Side-chain substitutions in a minibinder against a Streptomyces 3-oxoacyl-ACP synthase III family protein

A surface built from β-strands and flanking helices poses two chemical problems at once: exposed backbone groups need hydrogen-bond partners, and the side chains around them need a complementary shape. Here that surface belongs to a 3-oxoacyl-ACP synthase III family protein from Streptomyces, possibly a single domain of it, and the binder has 63 residues. All structures and binding outcomes are computational predictions, and none is measured.

Target sequence: MNGKKVAAYFHDVFPRIVEELIQLSGLPLNEIDLVIPHQANPRMLRALSLELGISASQLVVTADTFGNTGAASIPMAFHVAREQGRLHPESTVLRAAVGAGMSWAGTLQRWL

Starting binder sequence: QAIYIPLGNVQYYVLINLDPSLSDEERKALVTRLLREMLGPDIRVRVELDEDGNIARVEVSDN

Backbone model:
Amino acid sequence: MNGKKVAAYFHDVFPRIVEELIQLSGLPLNEIDLVIPHQANPRMLRALSLELGISASQLVVTADTFGNTGAASIPMAFHVAREQGRLHPESTVLRAAVGAGMSWAGTLQRWL
Amino acid sequence: QAIYIPLGNVQYYVLINLDPSLSDEERKALVTRLLREMLGPDIRVRVELDEDGNIARVEVSDN
């Protein structure tokens, strides 16, 4: 029912999540190996990512792989990227999610 | 709100923004769910809030 509102909310907050994680970590965007957003509309994710300077080689979108079911989660997307050989032991990974309320969260994984 | 979570040989820089209308119980549950959604379903999460309902501490460990 409210999946459309969740997708619109994510569209509005994803740029902020990315920018704030870069500022917090000191890791510039081009040094982030993978970006795994909430698996919403793949066309929207690709367009928004391009606008932000996130390359296709960084972005993980799995909805196309699973026939546009829209059911893929962030852990599933991570698994798919790993199976595709896009992940190595010291990869830096940015993840972005949304939740109730509306709330958002993002993580940046870094080996230090 | 920014949180630094070590887990094994990895460090996570974590940002969480919670809807202020959520109860303390709802906030703890949402933080746990978001972290499991992002970091894996089997992690153990403990969340402590301060008296204003902001996140005071988050502990994460492997199962």
């Amino acid at each position: 029912m409210n999946g459309k509102k969740v997708a619109a909310y994510f569209h509005d907050v994803f740029p902020r999540i990315v920018e704030e994680l870069i500022q917090l970590s000191g890791l510039p965007l081009n040094e982030i190996d993978l970006v795994i957003p909430h698996q919403a509309n793949p066309r929207m994710l690709r367009a928004l990512s391009l606008e932000l300077g996130i390359s296709a080689s960084q972005l993980v979108v799995t909805a196309d792989t699973f026939g546009n079911t829209g059911a893929a989660s962030i852990p599933m997307a991570f698994h798919v990227a790993r199976e595709q050989g896009r992940l190595h032991p010291e990869s830096t990974v940015l993840r972005a999610a949304v939740g109730a309320g509306m709330s958002w969260a993002g993580t940046l994984q870094r080996w230090l | 709100q920014a949180i630094y979570i070590p887990l094994g040989n990895v460090q996570y820089y974590v940002l969480i923004n919670l809807d202020p209308s959520l109860s303390d119980e709802e906030r703890k549950a949402l933080v746990t769910r978001l972290l499991r959604e992002m970091l894996g379903p089997d992690i153990r999460v403990r969340v402590e809030l301060d008296e204003d309902g902001n996140i005071a501490r988050v502990e994460v460990s492997d199962n």

Initially, the binder's second strand pairs with the target strand running from Trp104 to Arg110, while its first helix lies across target residues 95 to 107. Each round substitutes binder residues in the reference, the best design so far, and is compared with it.

Round 1 tests L15H+D19L. Leu15, on the pairing strand, contacts target Glu20, Leu21, Leu24 and Trp104, while Asp19, in the following loop, hydrogen-bonds to target Met102 and Ser103. The pair is predicted to impair binding. His15 loses both leucines and Leu19 makes neither bond, suggesting that polarity has been moved to the wrong place.

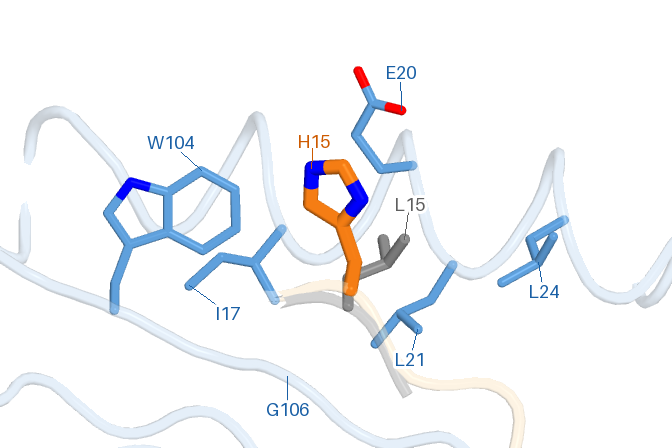
L15H near target Glu20, Leu21, Leu24 and Trp104, with the old side chain gray, the new one orange and target residues blue. Each close-up shows one of several predicted models, with close polar atoms joined by dashes; the discussion ignores those that don't recur across predictions.

Round 2, L15F+R33N, replaces the same leucine along with Arg33, a helix residue that hydrogen-bonds to the backbone of target Val98. Predicted binding is essentially unchanged. Phe15 also loses target Leu21 and Leu24, and Asn33 makes no lasting contact. These interactions may be dispensable, or offset by new ones such as binder Ile16 against target Ala105. The reference stays.

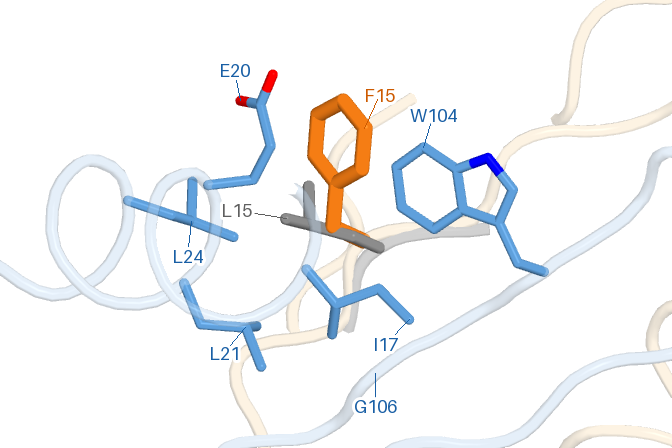
L15F beside target Glu20, Leu21, Leu24 and Trp104.

In round 3, I16L+L39G alters Ile16, which grazes target Trp104 and Ala105, and Leu39, which rests on target Thr107. The result is a predicted loss. Leu16 reaches Ala105, but Gly39 gives up the Thr107 contact, and glycine may also loosen the helix.

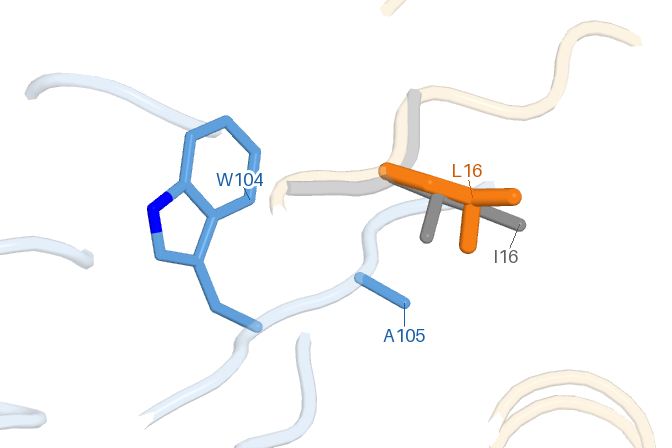
I16L beside target Trp104 and Ala105.

Round 4 combines L15V+L30V+E37R. Besides Leu15 in its largely nonpolar patch, it changes two helix residues: Leu30, against target Gly99, and Glu37, only loosely near target Ile74, Pro75, Ala97 and Val98. The combination is predicted to improve binding and becomes the reference. Val15 keeps target Glu20, Leu21 and Trp104 and adds Gly106, while Val30 makes little contact. Arg37 reaches target Ala71 and Ala97 and hydrogen-bonds to the Val98 backbone, and binder Leu34 gains contacts. Valine's preference for strands and arginine's reach could both contribute.

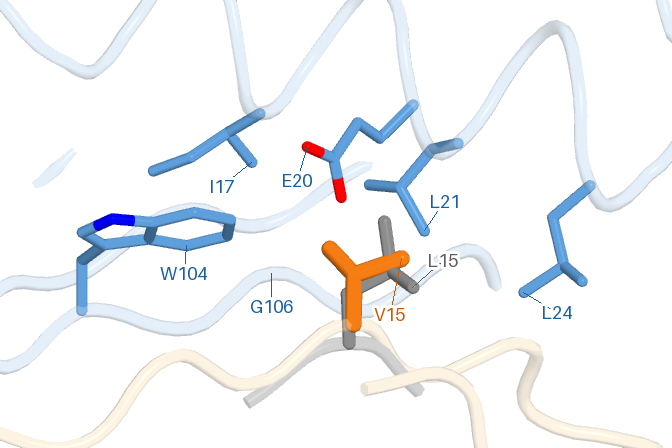
L15V among target Glu20, Leu21, Trp104 and Gly106.

Round 5 introduces Y12F+L18E+M38L. Tyr12 contacts target Gln109, Leu18 skims target Met102 and Ser103, and Met38 spans target Arg95 to Ala97 and Ala105 to Thr107. A predicted loss follows. Phe12 picks up Thr107 as Leu38 loses it, Glu18 stays clear of the target, and binder Asp19 loses its hydrogen bonds. A disturbed loop or a poorer fit of branched leucine could be responsible.

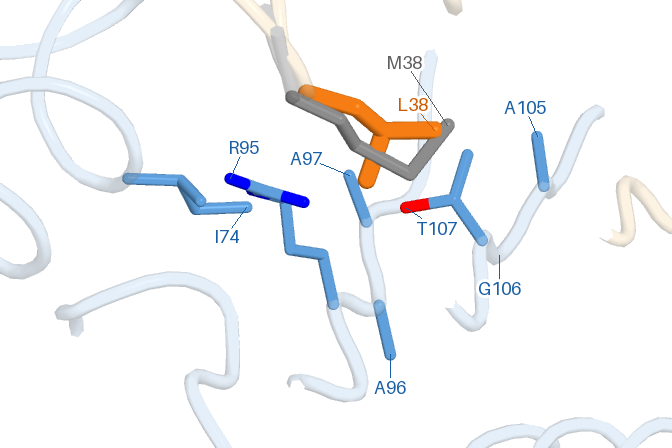
M38L over target Arg95, Ala97, Ala105 and Thr107.

Round 6, D19M+L22Q, changes two loop residues: Asp19, bonded to target Met102 and Ser103, and Leu22, at the fringe of Ser103. These substitutions are predicted to impair binding. Met19 only brushes the target and Gln22 has no steady partner. As in round 1, a nonpolar residue at position 19 forfeits the hydrogen bonds, a plausible cost.

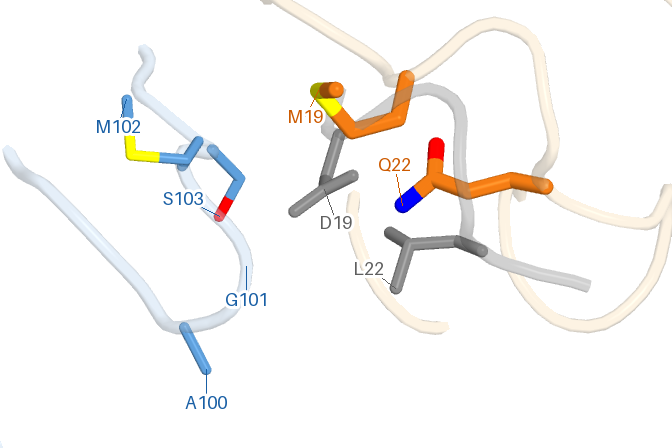
D19M+L22Q near target Gly101, Met102 and Ser103.

In round 7, Y13M+L35R replaces Tyr13, which lies against target Leu24, Ser25 and Arg110, and Leu35, marginally in contact with target Thr107. The predicted loss is large. Met13 keeps its backbone bond to target Leu108 and gains Leu21 but loses Arg110, while Arg35 finds no partner. Methionine may cover this site less well than a ring, and a charge at position 35 may disturb the binder's own packing.

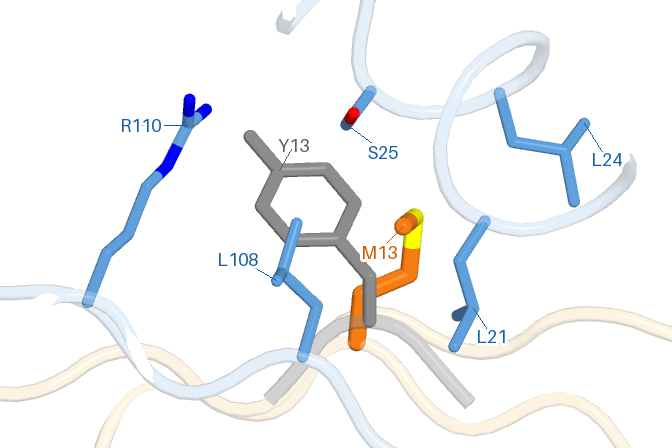
Y13M near target Leu21, Leu24, Ser25 and Arg110.

Round 8 pairs Y4N+L34F. Tyr4, on the first strand, contacts target Leu24, and Leu34, on the helix, covers target Ala97 to Gly99, Trp104 and Ala105. A predicted gain makes this the new reference. Phe34 retains all those neighbors and adds target Ser103, whereas Asn4 largely withdraws and binder Arg37 loses target Ala97. Small target side chains probably leave room for the ring, although its effect cannot be separated from that of Y4N.

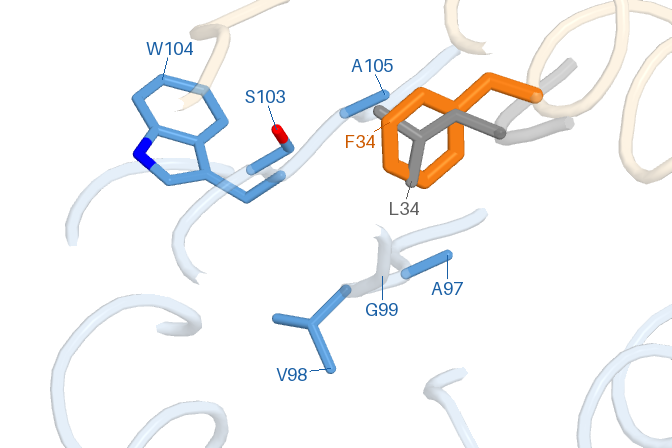
L34F over target Ala97, Val98, Gly99, Ser103, Trp104 and Ala105.

Round 9 applies N4I+N9W+I16E. Asn4 lightly touches target Leu24, and Ile16 does likewise with target Trp104 and Ala105. Asn9, just before the pairing strand, contacts target Trp111 and forms a backbone bond with Leu112. The set is predicted to impair binding strongly. Glu16 pairs with Trp104, but Ile4 makes no contact, Trp9 loses the Leu112 bond, and binder residues 10 and 11 shed contacts. This end of the strand appears to fray.

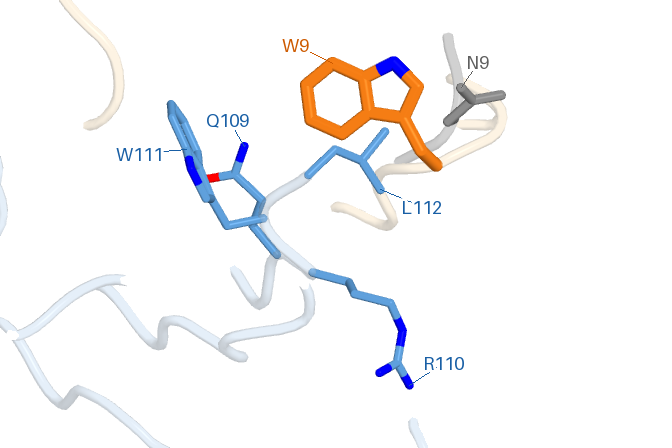
N9W near target Gln109, Arg110, Trp111 and Leu112.

Round 10, L22V+R37H, changes Leu22, on the edge of target Ala100 and Ser103, and Arg37, which contacts target Ala71. It gives a large predicted loss. His37 no longer reaches Ala71, Val22 is out of contact, and binder Asp19 loses its bonds. Both the shorter side chain and a shifted loop may matter.

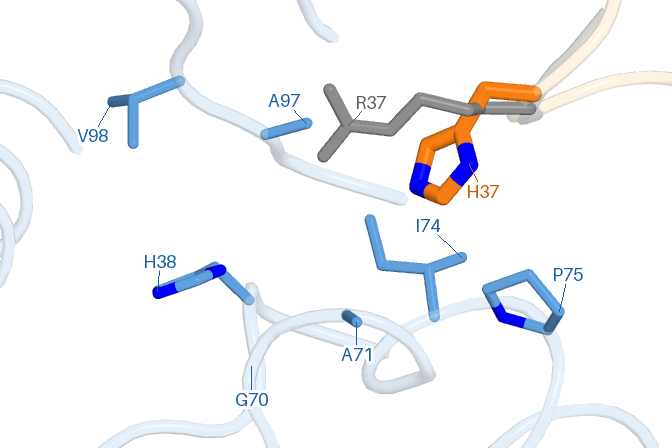
R37H near target Ala71, Ile74, Pro75 and Ala97.

Round 11 makes V10L+N17V+R37E. Val10 contacts target Gln109 and Trp111, Asn17 pairs with target Trp104, and Arg37 again starts against Ala71. Together they are predicted to impair binding severely. Leu10 loses Gln109 and Glu37 loses Ala71, while Val17 preserves the pairing. The outcome fits a preference for arginine at position 37 without isolating it.

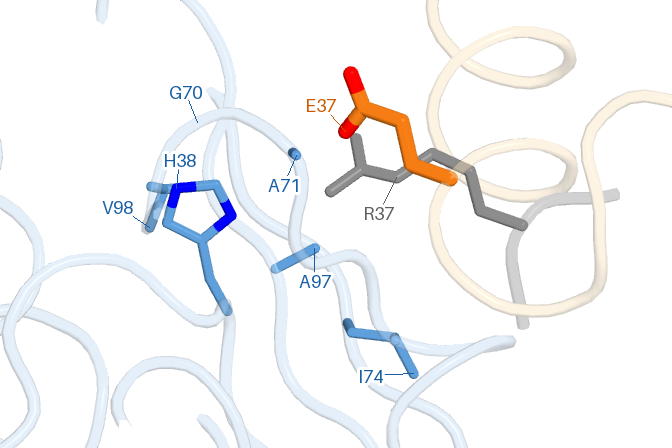
R37E near target Ala71, Ile74, Ala97 and Val98.

In round 12, Y13F+V14I modifies Tyr13, against target Leu24, Ser25, Leu108 and Arg110, and Val14, against target Thr107. The predicted loss is large. Phe13 loses only its side-chain contact with Leu108 and Ile14 keeps Thr107, but the bonds from binder Asp19 disappear. A small shift along the strand is conceivable, though the local contacts hardly explain so great an effect.

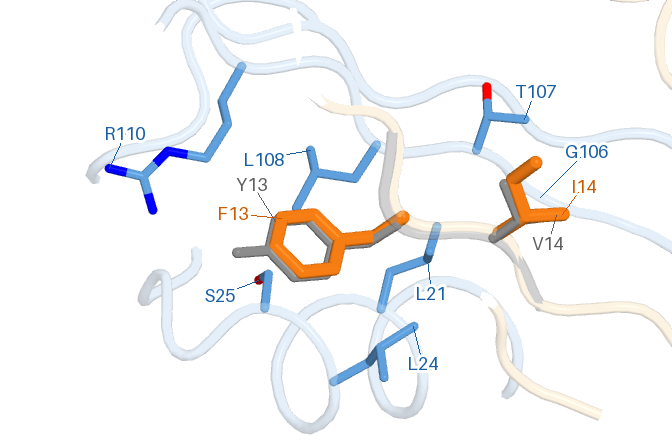
Y13F+V14I beside target Leu24, Ser25, Thr107, Leu108 and Arg110.

Round 13 tests I3F+Q11L. Ile3 sits at the margin of target Leu24, while Gln11 pairs with the backbone of target Arg110 and contacts Leu112. The pair is predicted to improve binding and is carried forward as the reference. The contacts are unchanged and so do not account for the gain. Leu11 may simply offer Leu112 a more compatible nonpolar surface.

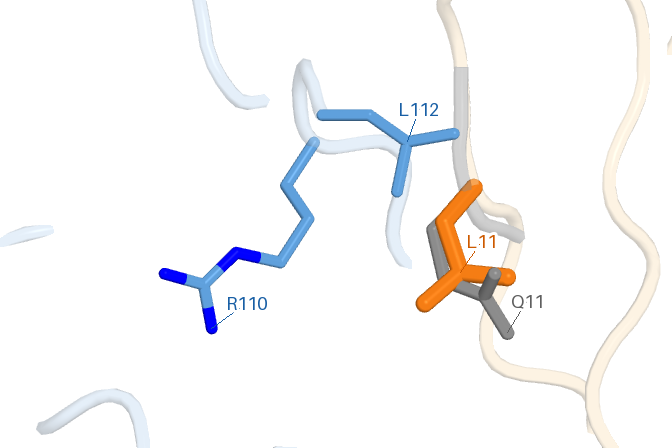
Q11L beside target Arg110 and Leu112.

Round 14, F3L+L18V, concerns Phe3 and Leu18, which only graze target Leu24 and Ser103, respectively. A large predicted loss results. Both new residues remain peripheral, but binder Asp19 loses its hold on target Met102 and Ser103. A β-branched neighbor may reshape the loop that positions it.

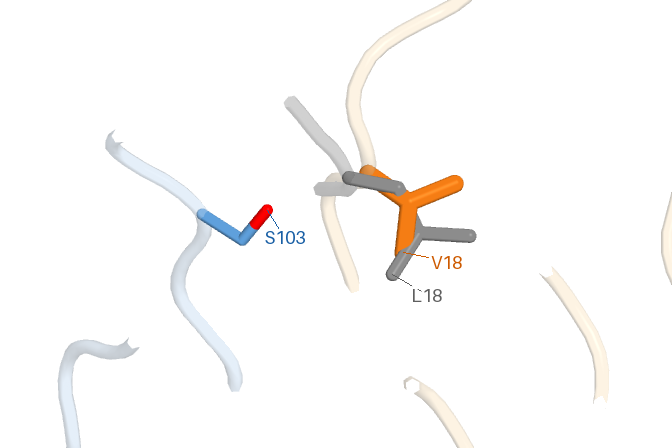
L18V beside target Ser103.

Round 15 combines F3W+Y13F+F34W. Phe3 skims target Leu24, Tyr13 bridges target Leu24, Ser25, Leu108 and Arg110, and Phe34 covers the target surface around Gly99 and Ala105. The trio is predicted to impair binding markedly. Trp3 and Trp34 add no neighbors, Phe13 loses its packing against Leu108 and Arg110, and binder Asp19 releases target Met102. The tyrosine hydroxyl may matter, or tryptophan may be too bulky.

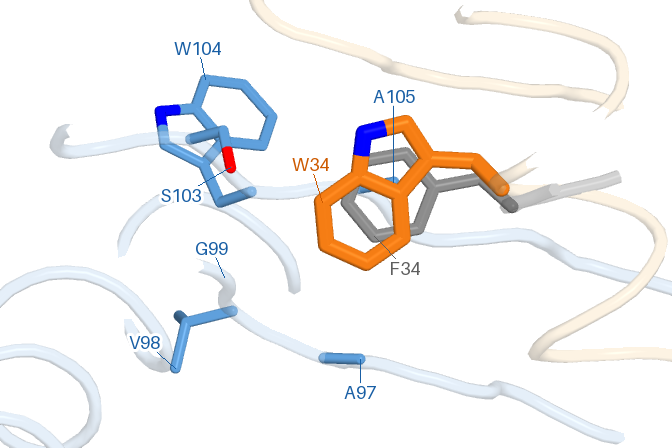
F34W over target Ala97, Gly99, Trp104 and Ala105.

In round 16, F34H+M38I+L39Q alters the helix face, where Phe34 and Met38 both cover target Ala97 and Ala105 and Leu39 brushes target Thr107. This brings a predicted loss. His34 hydrogen-bonds to target Ser103 but loses Ala97 and Gly99. Ile38 loses target Ala96 and the backbone bond to Arg95, Gln39 stays peripheral, and binder Asn9 detaches. One new polar bond apparently cannot replace broad packing.

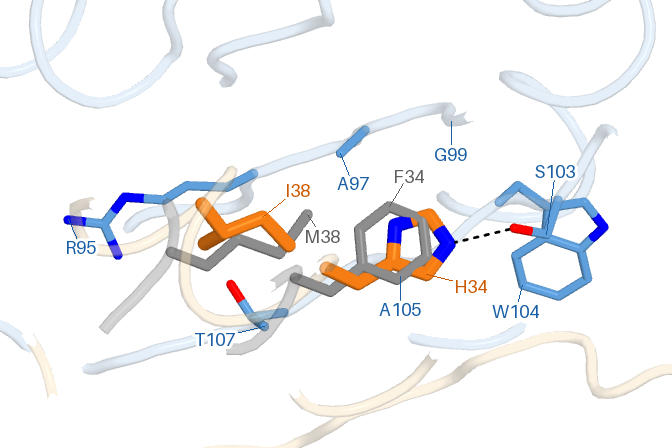
M38I+F34H near target Arg95, Ala97, Gly99, Ser103 and Ala105.

Round 17 introduces Y12I+Y13R+L18Y. Tyr12 contacts target Gln109, Tyr13 spans the gap from target Leu24 to Arg110, and Leu18 borders target Ser103. The combination is predicted to impair binding. Ile12 adds target Thr107 and Tyr18 remains marginal, but Arg13 no longer packs against Leu108 or Arg110, and binder Asn9 lets go. Repulsion between the two arginines could contribute.

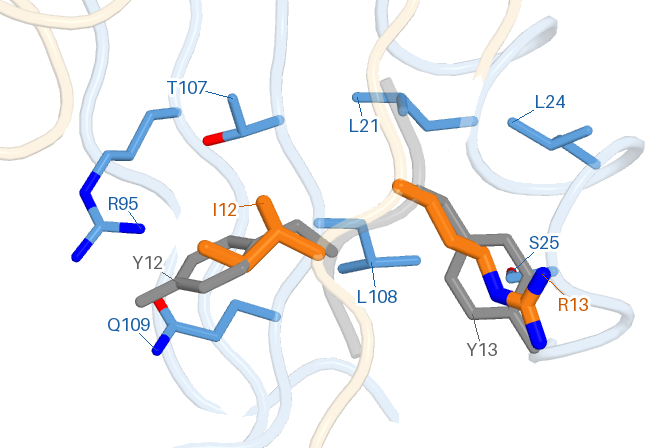
Y13R+Y12I near target Leu24, Ser25, Thr107, Leu108 and Gln109.

Round 18, L11P+I16F, replaces Leu11, paired with target Arg110 and touching Leu112, and Ile16, loosely near target Trp104 and Ala105. The predicted loss is large. Phe16 contacts Ala105, but Pro11 loses the Arg110 bond and binder Asn9 also comes unpaired. Proline has no amide hydrogen to donate and probably interrupts the shared sheet.

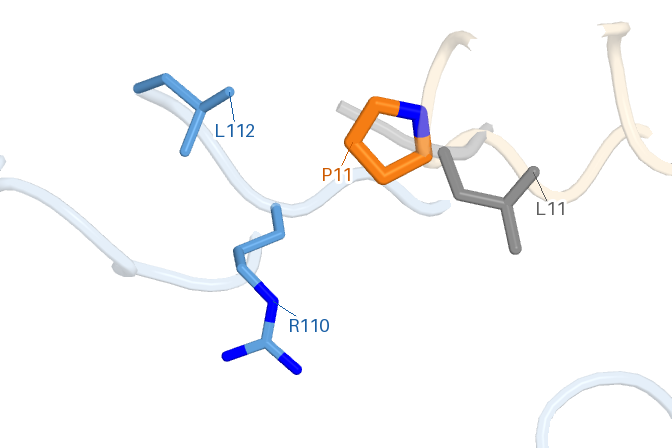
L11P beside target Arg110 and Leu112.

Round 19 applies V14G+N17V, where Val14 rests on target Thr107 and Asn17 pairs with target Trp104. These substitutions are predicted to impair binding greatly. Val17 keeps its pairing, but Gly14 makes only glancing contacts, and the backbone bonds of binder residues 9 and 11 vanish. Glycine likely makes the strand too flexible, although N17V, also present in round 11, may share the blame.

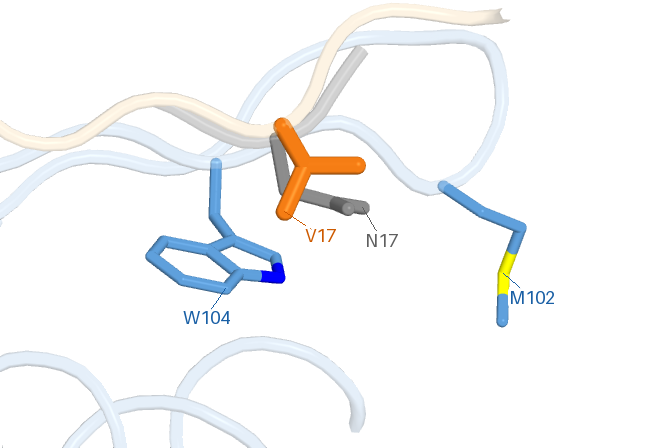
N17V near target Met102 and Trp104.

The best design overall comes from round 13 and carries I3F+Y4N+Q11L+L15V+L30V+L34F+E37R. It shows a large predicted gain over the start, and its interface is modelled with confidence.

Final binder sequence: QAFNIPLGNVLYYVVINLDPSLSDEERKAVVTRFLRRMLGPDIRVRVELDEDGNIARVEVSDN

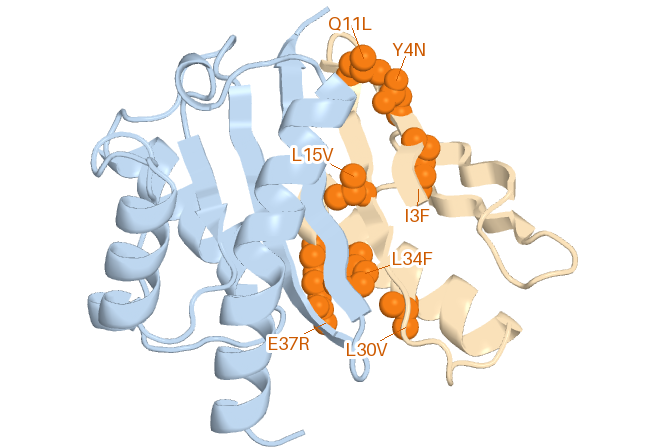
The final complex, with the target pale blue, the binder pale orange and side chains that differ from the start as orange spheres.

Because every round changes several residues, preferences at single positions remain inferences. The predictions favor an unbroken binder strand whose residues 9, 11, 13, 15 and 17 form backbone bonds with target Leu112, Arg110, Leu108, Gly106 and Trp104. Along it, they favor asparagine at 9, nonpolar leucine at 11, tyrosine at 13 to bridge the target's helix and strand, and compact valines at 14 and 15. Beyond it, they favor aspartate at 19 to hydrogen-bond with the target around Met102 and Ser103.

On the binder helix, the predictions favor phenylalanine at 34 and flexible methionine at 38 over the target's alanine- and glycine-rich surface, with a long arginine at 37 reaching target Ala71. They argue against proline or glycine in the pairing strand, tryptophan at 9 or 34, nonpolar residues at 19, and replacing Leu18 or Leu22, which make little contact themselves but may hold the binder loop in place.